User: My target is a PTS EIIB type-2 domain-containing protein: MAYRILIVTGVGTGGWTSKIAADRVQEELRKRGFEVETKTCMVADLKILLKSWKPDVLISLIGEPTDLQVPEEIPIFNGICLISGVGMEPLLNDIIKILKKKTA
My starting antibody Fv is: VH: QVQLVQSGAEVKKPGASVKVSCKASGYTFTDYDMHWVRQAPGQGLEWMGYIAIRYGVTKYNEKFRGKATMTSDTSASTAYMELSSLRSDDTAVYYCARIDYDGYYMDYWGQGTTVTVSS VL: DIVMTQSPSTLSASVGDRVTITCKASQDIKNELAWYQQKPGKAPKLLISDATTLQSGVPSRFSGSGSGTEFTLTISSLQPDDFATYFCQQYYTSSATFGQGTKLEIK

The predicted pose of the binder on its target:
């Protein structure tokens, strides 16, 4: 089925900015043949969301992701480039490597 | 007290430009995005685009790309929307609206700025 | 783009009536829909978020329901202050779209 991508936001990247990021990553991964669905959540709601929805990949819009209390099996990426749309290719390539491993 | 106060009404001739301001107070300006919505006389609401205040990044409705320019001045807690090459069908009320930070809907709106374009 | 279609375009009703306004999305938008009220010469006012969540200060006679592609705004007992134009808006994607509006008029 679809791979699950979670976009984590905080104050200052909540609102529409997180939807831009989610739409971009979804569009670009779908172009490359991956069926994906995205969700966004505030960092404050992350622990509650993870109880009911386990993502394959987590993308952080709140800078360095080192302080997120997330199960170690969930890969975490810095997604700031998704806000501007500039320099996204390295991020997309890294995500694709993870998704390909999950299908093997 | 969240408040968005827009600049006053404008009357312009075709071919001119106009810059509408939206001054925010009662919250941390850089923590929220600002959207612009227009309403032509007797018409519905039309989303024009947004600016991510913290990053200065914009997204425009394709209809307004090249027509509208959205900027901000964080030191003045003010967002701006400029329309170029005005035509009579740009006559409308222009609203700024803030997005709720824990949701994605417009919870506070400016009072609107009427722009009239006539010969 | 996601097309939001409201019905009816105009609704005539009397004080005390129960009224229902429908909004249909061209694709599944989950519950990511807001309802706004706009009176002449005024900015829109948010009434309902997430399809069903009543905003603070909005009278309890307003309610929202639906998910997926079909949504309703209901006013259980119409008051004089409720004569206005109502808009739905989807925020499922980063390209927001509004319904064309429903004008609620006094009969």
């Amino acid at each position: 089925m679809a791979y699950r991508i979670l976009i984590v936001t905080g104050v200052g990247t909540g609102g529409w900015t997180s939807k831009i990021a989610a739409d971009r990553v979804q569009e670009e991964l779908r172009k490359r043949g991956f069926e994906v669905e995205t969700k966004t959540c505030m960092v404050a709601d992350l622990k509650i969301l993870l109880k009911s929805w386990k993502p394959d990949v987590l993308i952080s819009l709140i800078g360095e992701p080192t302080d997120l209390q997330v199960p170690e099996e969930i890969p975490i990426f810095n997604g700031i480039c998704l806000i501007s749309g500039v320099g996204m290719e390295p991020l997309l390539n890294d995500i694709i490597k993870i998704l390909k491993k999950k299908t093997a | 007290q969240v408040q968005l106060v827009q600049s006053g009404a404008e009357v312009k001739k075709p071919g001119a430009s106009v810059k509408v301001s939206c001054k925010a107070s009662g919250y941390t300006f850089t923590d929220y995005d600002m959207h612009w919505v227009r309403q032509a006389p007797g018409q519905g609401l039309e989303w024009m685009g947004y600016i991510a205040i913290r990053y200065g990044v914009t997204k425009y409705n394709e209809k307004f790309r090249g027509k509208a320019t959205m900027t901000s001045d964080t030191s003045a807690s003010t967002a701006y929307m400029e329309l170029s090459s005005l035509r009579s069908d740009d006559t409308a009320v222009y609203y700024c609206a803030r997005i709720d930070y824990d949701g994605y809907y417009m919870d506070y709106w400016g009072q609107g700025t009427t722009v009239t374009v006539s010969s | 783009d996601i097309v939001m279609t409201q019905s009816p375009s105009t609704l005539s009703a009397s004080v005390g009536d129960r009224v229902t306004i429908t909004c249909k999305a061209s694709q599944d938008i989950k519950n990511e829909l807001a309802w706004y009220q706009q009176k002449p010469g005024k900015a829109p006012k948010l009434l309902i978020s997430d399809a069903t969540t009543l905003q603070s200060g909005v009278p309890s006679r307003f309610s929202g329901s639906g998910s997926g592609t079909e949504f309703t705004l209901t006013i259980s007992s119409l008051q004089p202050d409720d004569f206005a134009t109502y808009f739905c808006q989807q925020y499922y994607t980063s390209s927001a779209t509004f319904g064309q509006g429903t004008k609620l008029e006094i009969k």
Where do they meet?

Expert: The site centres on the target's Val11–Gly15 loop and the helix carrying Trp16, Thr17, Lys19 and Ile20, with Ile83 and Ser84 alongside. All structures and binding outcomes here are computed predictions, not measurements. Numbering runs sequentially along each chain, without an antibody scheme.

User: Does heavy-chain p.Tyr55Phe + p.Asp100Pro + p.Tyr101Asp make the antibody stick better?

Expert: Yes, predicted binding improves greatly, and this variant becomes the reference. Asp101 keeps the tyrosine's contact with target Val11 and adds hydrogen bonds to the backbone of Gly12, Gly14 and Gly15. Phe55 still rests against target Thr13 and Ile83, while Pro100 grazes Gly15 where aspartate had no steady contact. Bonding to the glycine-rich loop plausibly helps, but no swap can be credited alone.

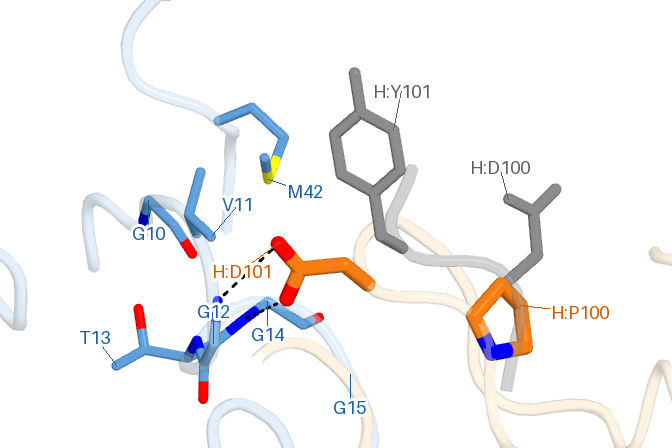
Heavy-chain p.Tyr101Asp + p.Asp100Pro beside target Gly10–Gly15, with old side chains gray, new ones orange and target residues blue. Only one of the repeated predictions is pictured each time, with dashes for its possible hydrogen bonds; the discussion ignores those that don't recur across predictions.

User: Is binding diminished with heavy-chain p.Tyr104Asp?

Expert: Yes, sharply, in the prediction. Tyrosine lies against target Gly15, Trp16 and Lys19 and hydrogen-bonds to Ser18 and Thr40. Aspartate trades those bonds for one to the Trp16 backbone and a Lys19 salt bridge, apparently poor compensation for the ring.

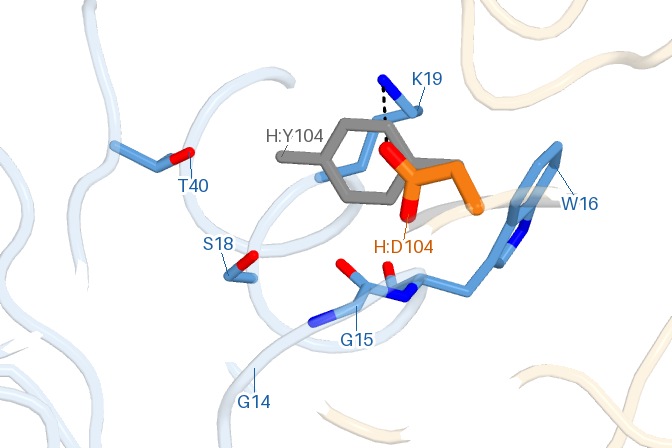
Heavy-chain p.Tyr104Asp with target Trp16, Ser18, Lys19 and Thr40.

User: Should I expect heavy-chain p.Asp33Tyr to boost binding?

Expert: No, expect a steep decline. Aspartate hydrogen-bonds to target Thr17 and the backbone at the helix's start, where negative charge is generally welcome. Tyrosine may be too bulky, but this variant cannot be placed reliably.

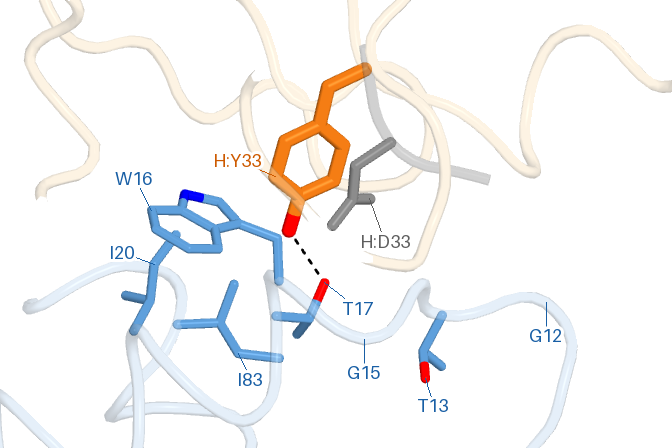
Heavy-chain p.Asp33Tyr with target Trp16 and Thr17.

User: Quick check on heavy-chain p.Asp102Asn: gain, loss, or wash?

Expert: A predicted gain, carried into the reference. Aspartate only brushes target Met42, and asparagine brushes Gly14 as well, while light-chain Ser94 gains contact with target Asp23. Removing a charge beside heavy-chain Asp101 may help, but these faint contacts explain little.

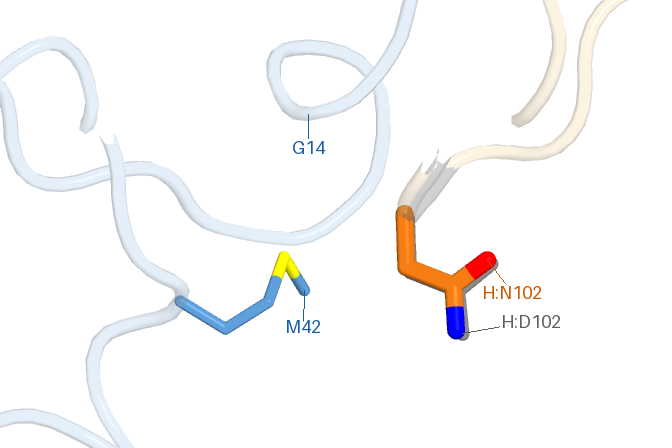
Heavy-chain p.Asp102Asn with target Gly14 and Met42.

User: Does heavy-chain p.Ala52Leu tighten binding?

Expert: Yes, modelled binding improves, and Leu52 joins the reference. In CDR-H2, alanine scarcely reaches target Thr17, whereas leucine nestles against Trp16, Thr17 and Ile20. The added hydrophobic packing seems to outweigh hydrogen bonds lost from heavy-chain Asp33 and Tyr50.

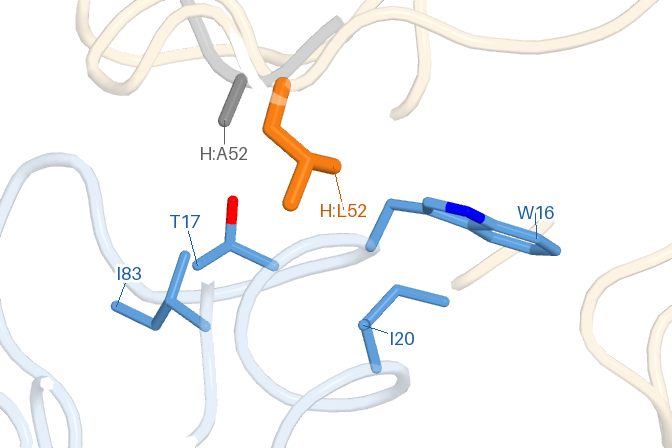
Heavy-chain p.Ala52Leu with target Trp16, Thr17 and Ile20.

User: Does heavy-chain p.Asp31Thr diminish binding?

Expert: Yes, predicted binding is much diminished. In CDR-H1, aspartate skims target Val11 and Gly12. Threonine sits more firmly against both, and heavy-chain Arg54 and Asp101 gain hydrogen bonds to that loop, so the contacts do not explain the loss.

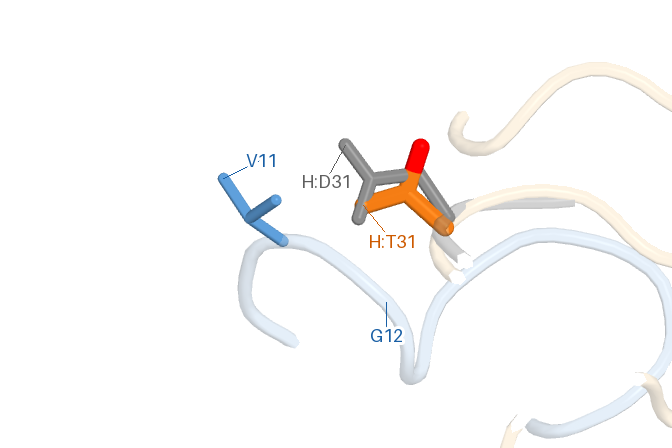
Heavy-chain p.Asp31Thr with target Val11 and Gly12.

User: Is a boost likely from light-chain p.Ser94Leu?

Expert: No, expect a large decline. Serine in CDR-L3 lightly touches target Trp16, Lys19, Ile20 and Asp23. Leucine presses against them, but heavy-chain Leu52 loses target Trp16, suggesting that bulk here disturbs packing elsewhere.

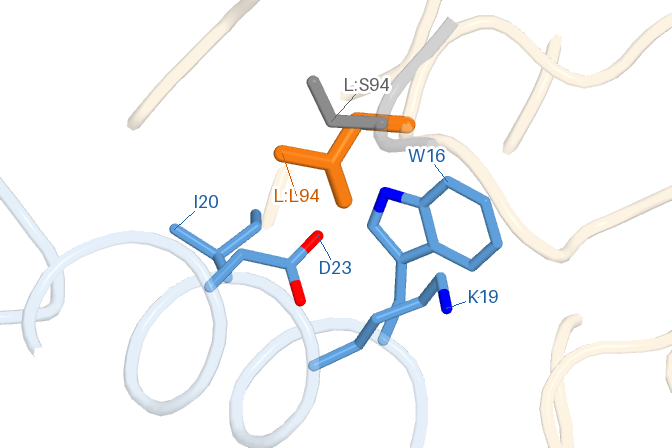
Light-chain p.Ser94Leu with target Trp16, Lys19, Ile20 and Asp23.

User: Heavy-chain p.Leu52Ile: gain, loss, or wash?

Expert: A large predicted loss. Leucine fits against target Trp16, Thr17 and Ile20. Isoleucine branches nearer the backbone and may not suit that space, though the modelled complex is too uncertain to tell.

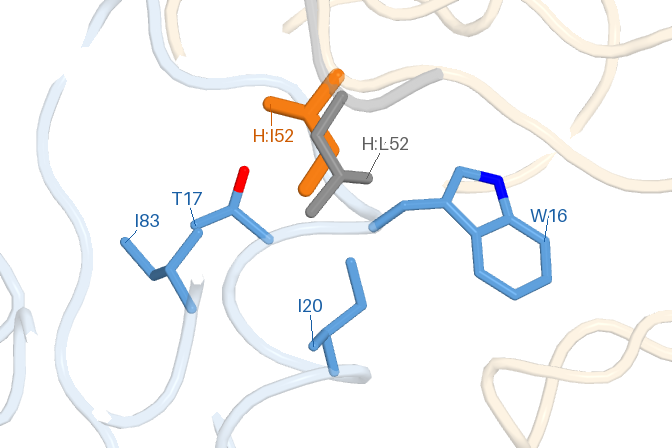
Heavy-chain p.Leu52Ile with target Trp16, Thr17 and Ile20.

User: Does heavy-chain p.Asp33Asn make it stick better?

Expert: No, computed binding is far worse. Asparagine loses aspartate's hydrogen bonds to target Thr17 and only grazes that residue and Trp16. Since the two side chains are similar in size, the carboxylate itself probably matters.

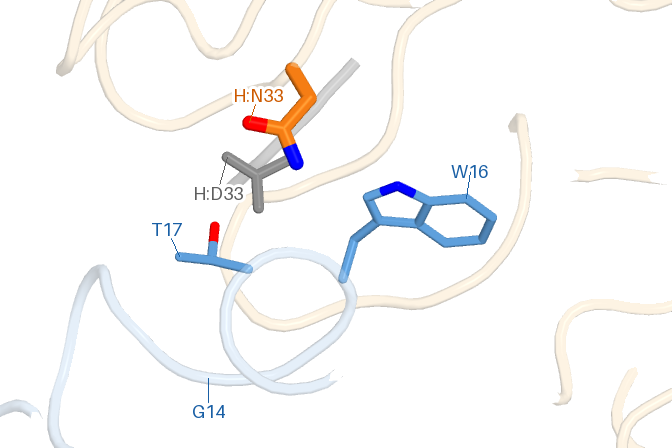
Heavy-chain p.Asp33Asn with target Gly14, Trp16 and Thr17.

User: Is binding diminished in the heavy-chain p.Tyr104Val variant?

Expert: Yes, it is predicted to weaken. Valine keeps tyrosine's contacts with target Trp16 and Lys19 but misses Gly15. Together with the aspartate result, this suggests that this CDR-H3 position needs a broad aromatic surface.

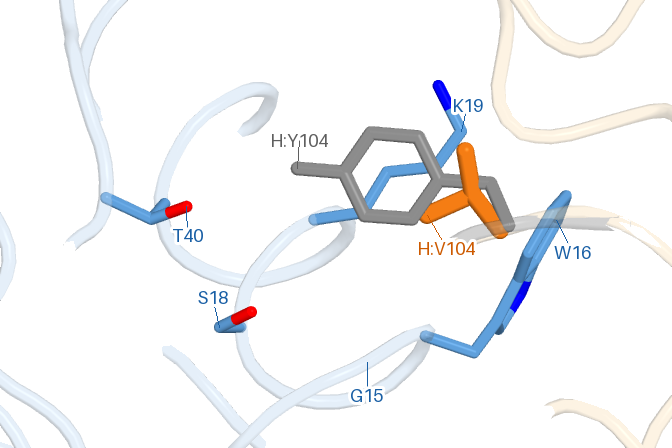
Heavy-chain p.Tyr104Val with target Gly15, Trp16 and Lys19.

User: Should I expect a boost from light-chain p.Thr93Trp?

Expert: No, expect a decline. Threonine brushes target Trp16 and Lys19, while tryptophan lies farther along the helix on Asp23 and Gln26. Those polar residues may offer a large ring little reward.

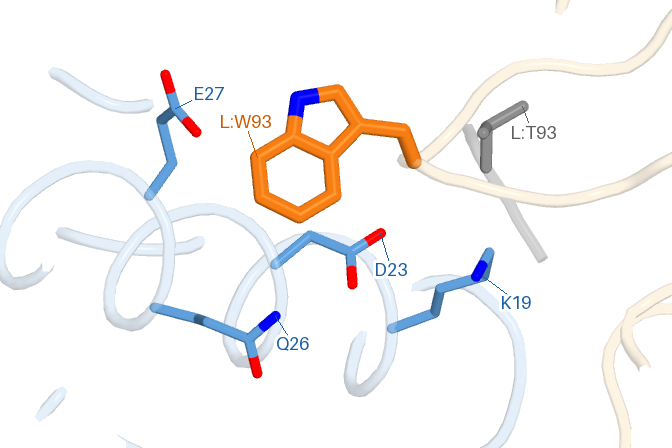
Light-chain p.Thr93Trp with target Lys19, Asp23 and Gln26.

User: Gain, loss, or wash for heavy-chain p.Leu52Phe?

Expert: A severe predicted loss. Leucine's contacts with target Trp16, Thr17 and Ile20 give way to contact with Thr13. The antibody shifts, and heavy-chain Asp33 loses its bond to the target Thr17 backbone. The ring is probably too large for this space.

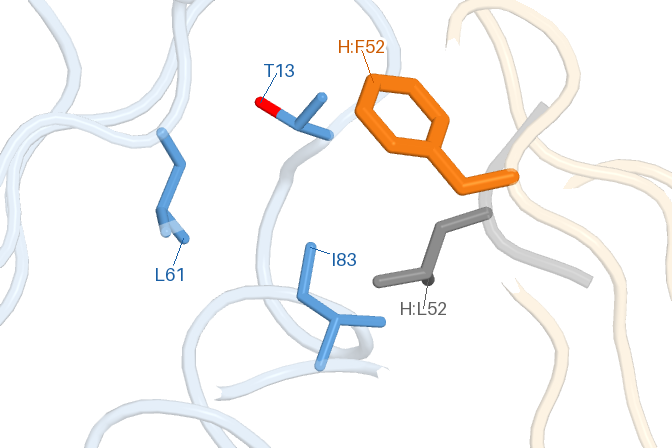
Heavy-chain p.Leu52Phe with target Thr13, Leu61 and Ile83, the old antibody overlaid on the new pose.

User: Does heavy-chain p.Arg54Gly improve binding?

Expert: No, modelled binding is much worse. Arginine leans on target Gly12, while glycine makes no lasting contact. Heavy-chain Asp31 and Asp101 gain contacts with that loop, apparently without making up for the missing side chain or a more flexible CDR-H2.

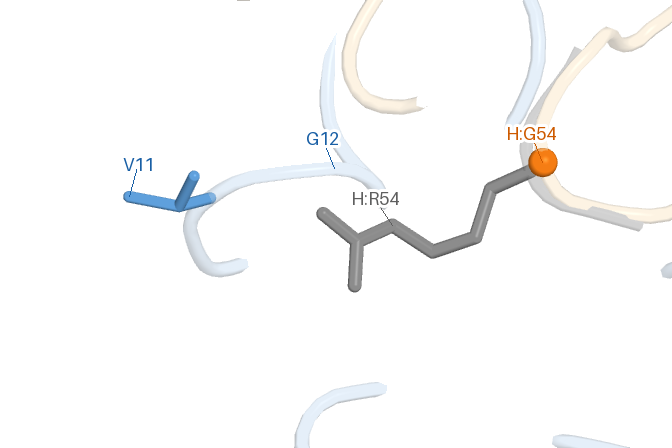
Heavy-chain p.Arg54Gly with target Val11 and Gly12.

User: Is binding diminished with heavy-chain p.Asp33Asn + p.Phe55Tyr + p.Pro100Glu?

Expert: Yes, predicted binding falls steeply. In the reference, Asp33 bonds to target Thr17, Phe55 meets target Thr13, Thr17 and Ile83, and Pro100 skims target Gly15 and Trp16. The variant has no dependable structure to compare. Since p.Asp33Asn is damaging alone, the other swaps cannot be judged.

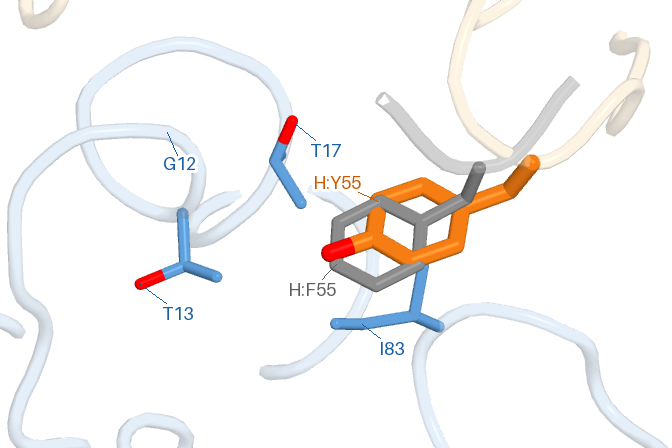
Heavy-chain p.Phe55Tyr with target Thr13, Thr17 and Ile83.

User: Should light-chain p.Ala96Gln boost binding?

Expert: No, expect a large drop. Alanine just reaches target Trp16, whereas glutamine presses on it. That tryptophan gains a hydrogen bond with heavy-chain His35 but loses heavy-chain Leu52, so the longer side chain may unsettle its fit.

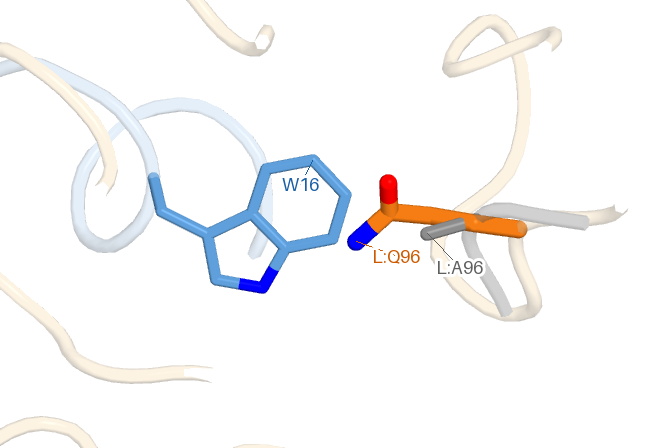
Light-chain p.Ala96Gln with target Trp16.

User: Which design is best overall?

Expert: The variant with heavy-chain p.Ala52Leu + p.Tyr55Phe + p.Asp100Pro + p.Tyr101Asp + p.Asp102Asn. It is predicted to bind far better than the start, with a confidently modelled interface.

Its sequence is: VH: QVQLVQSGAEVKKPGASVKVSCKASGYTFTDYDMHWVRQAPGQGLEWMGYILIRFGVTKYNEKFRGKATMTSDTSASTAYMELSSLRSDDTAVYYCARIPDNGYYMDYWGQGTTVTVSS VL: DIVMTQSPSTLSASVGDRVTITCKASQDIKNELAWYQQKPGKAPKLLISDATTLQSGVPSRFSGSGSGTEFTLTISSLQPDDFATYFCQQYYTSSATFGQGTKLEIK

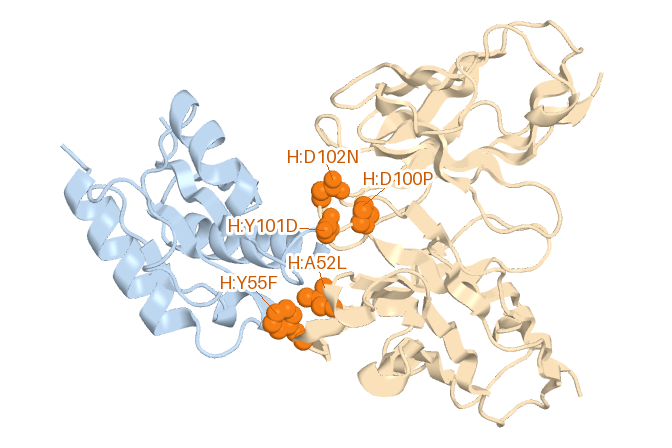
The whole complex, with the target pale blue, the antibody pale orange and side chains that differ from the start as orange spheres.

User: What does this target want from a binder?

Expert: The predictions favor a snug enclosure for target Trp16, formed by heavy-chain His35, Tyr50, Leu52, Ile99 and Tyr104 with light-chain Tyr91. At heavy-chain 52, leucine beats alanine, isoleucine and phenylalanine, and at 104, tyrosine beats aspartate and valine. Heavy-chain Phe55 and Val57 give target Ile83 hydrophobic cover.

Around that core, they favor heavy-chain Asp33 bonding to target Thr17, heavy-chain Arg54 against target Gly12, and a neutral asparagine at heavy-chain 102. Heavy-chain Asp101 bonds backbone to backbone with target Gly15, though its benefit is seen only together with heavy-chain Phe55 and Pro100. Target Lys19 takes a salt bridge from light-chain Glu32 and backbone hydrogen bonds from light-chain Tyr91 and Tyr92.

The predictions argue against removing the carboxylate at heavy-chain 33, putting threonine at heavy-chain 31, or enlarging light-chain 93, 94 or 96. Extra local contact can accompany weaker predicted binding, especially when it costs the packing between heavy-chain Leu52 and target Trp16.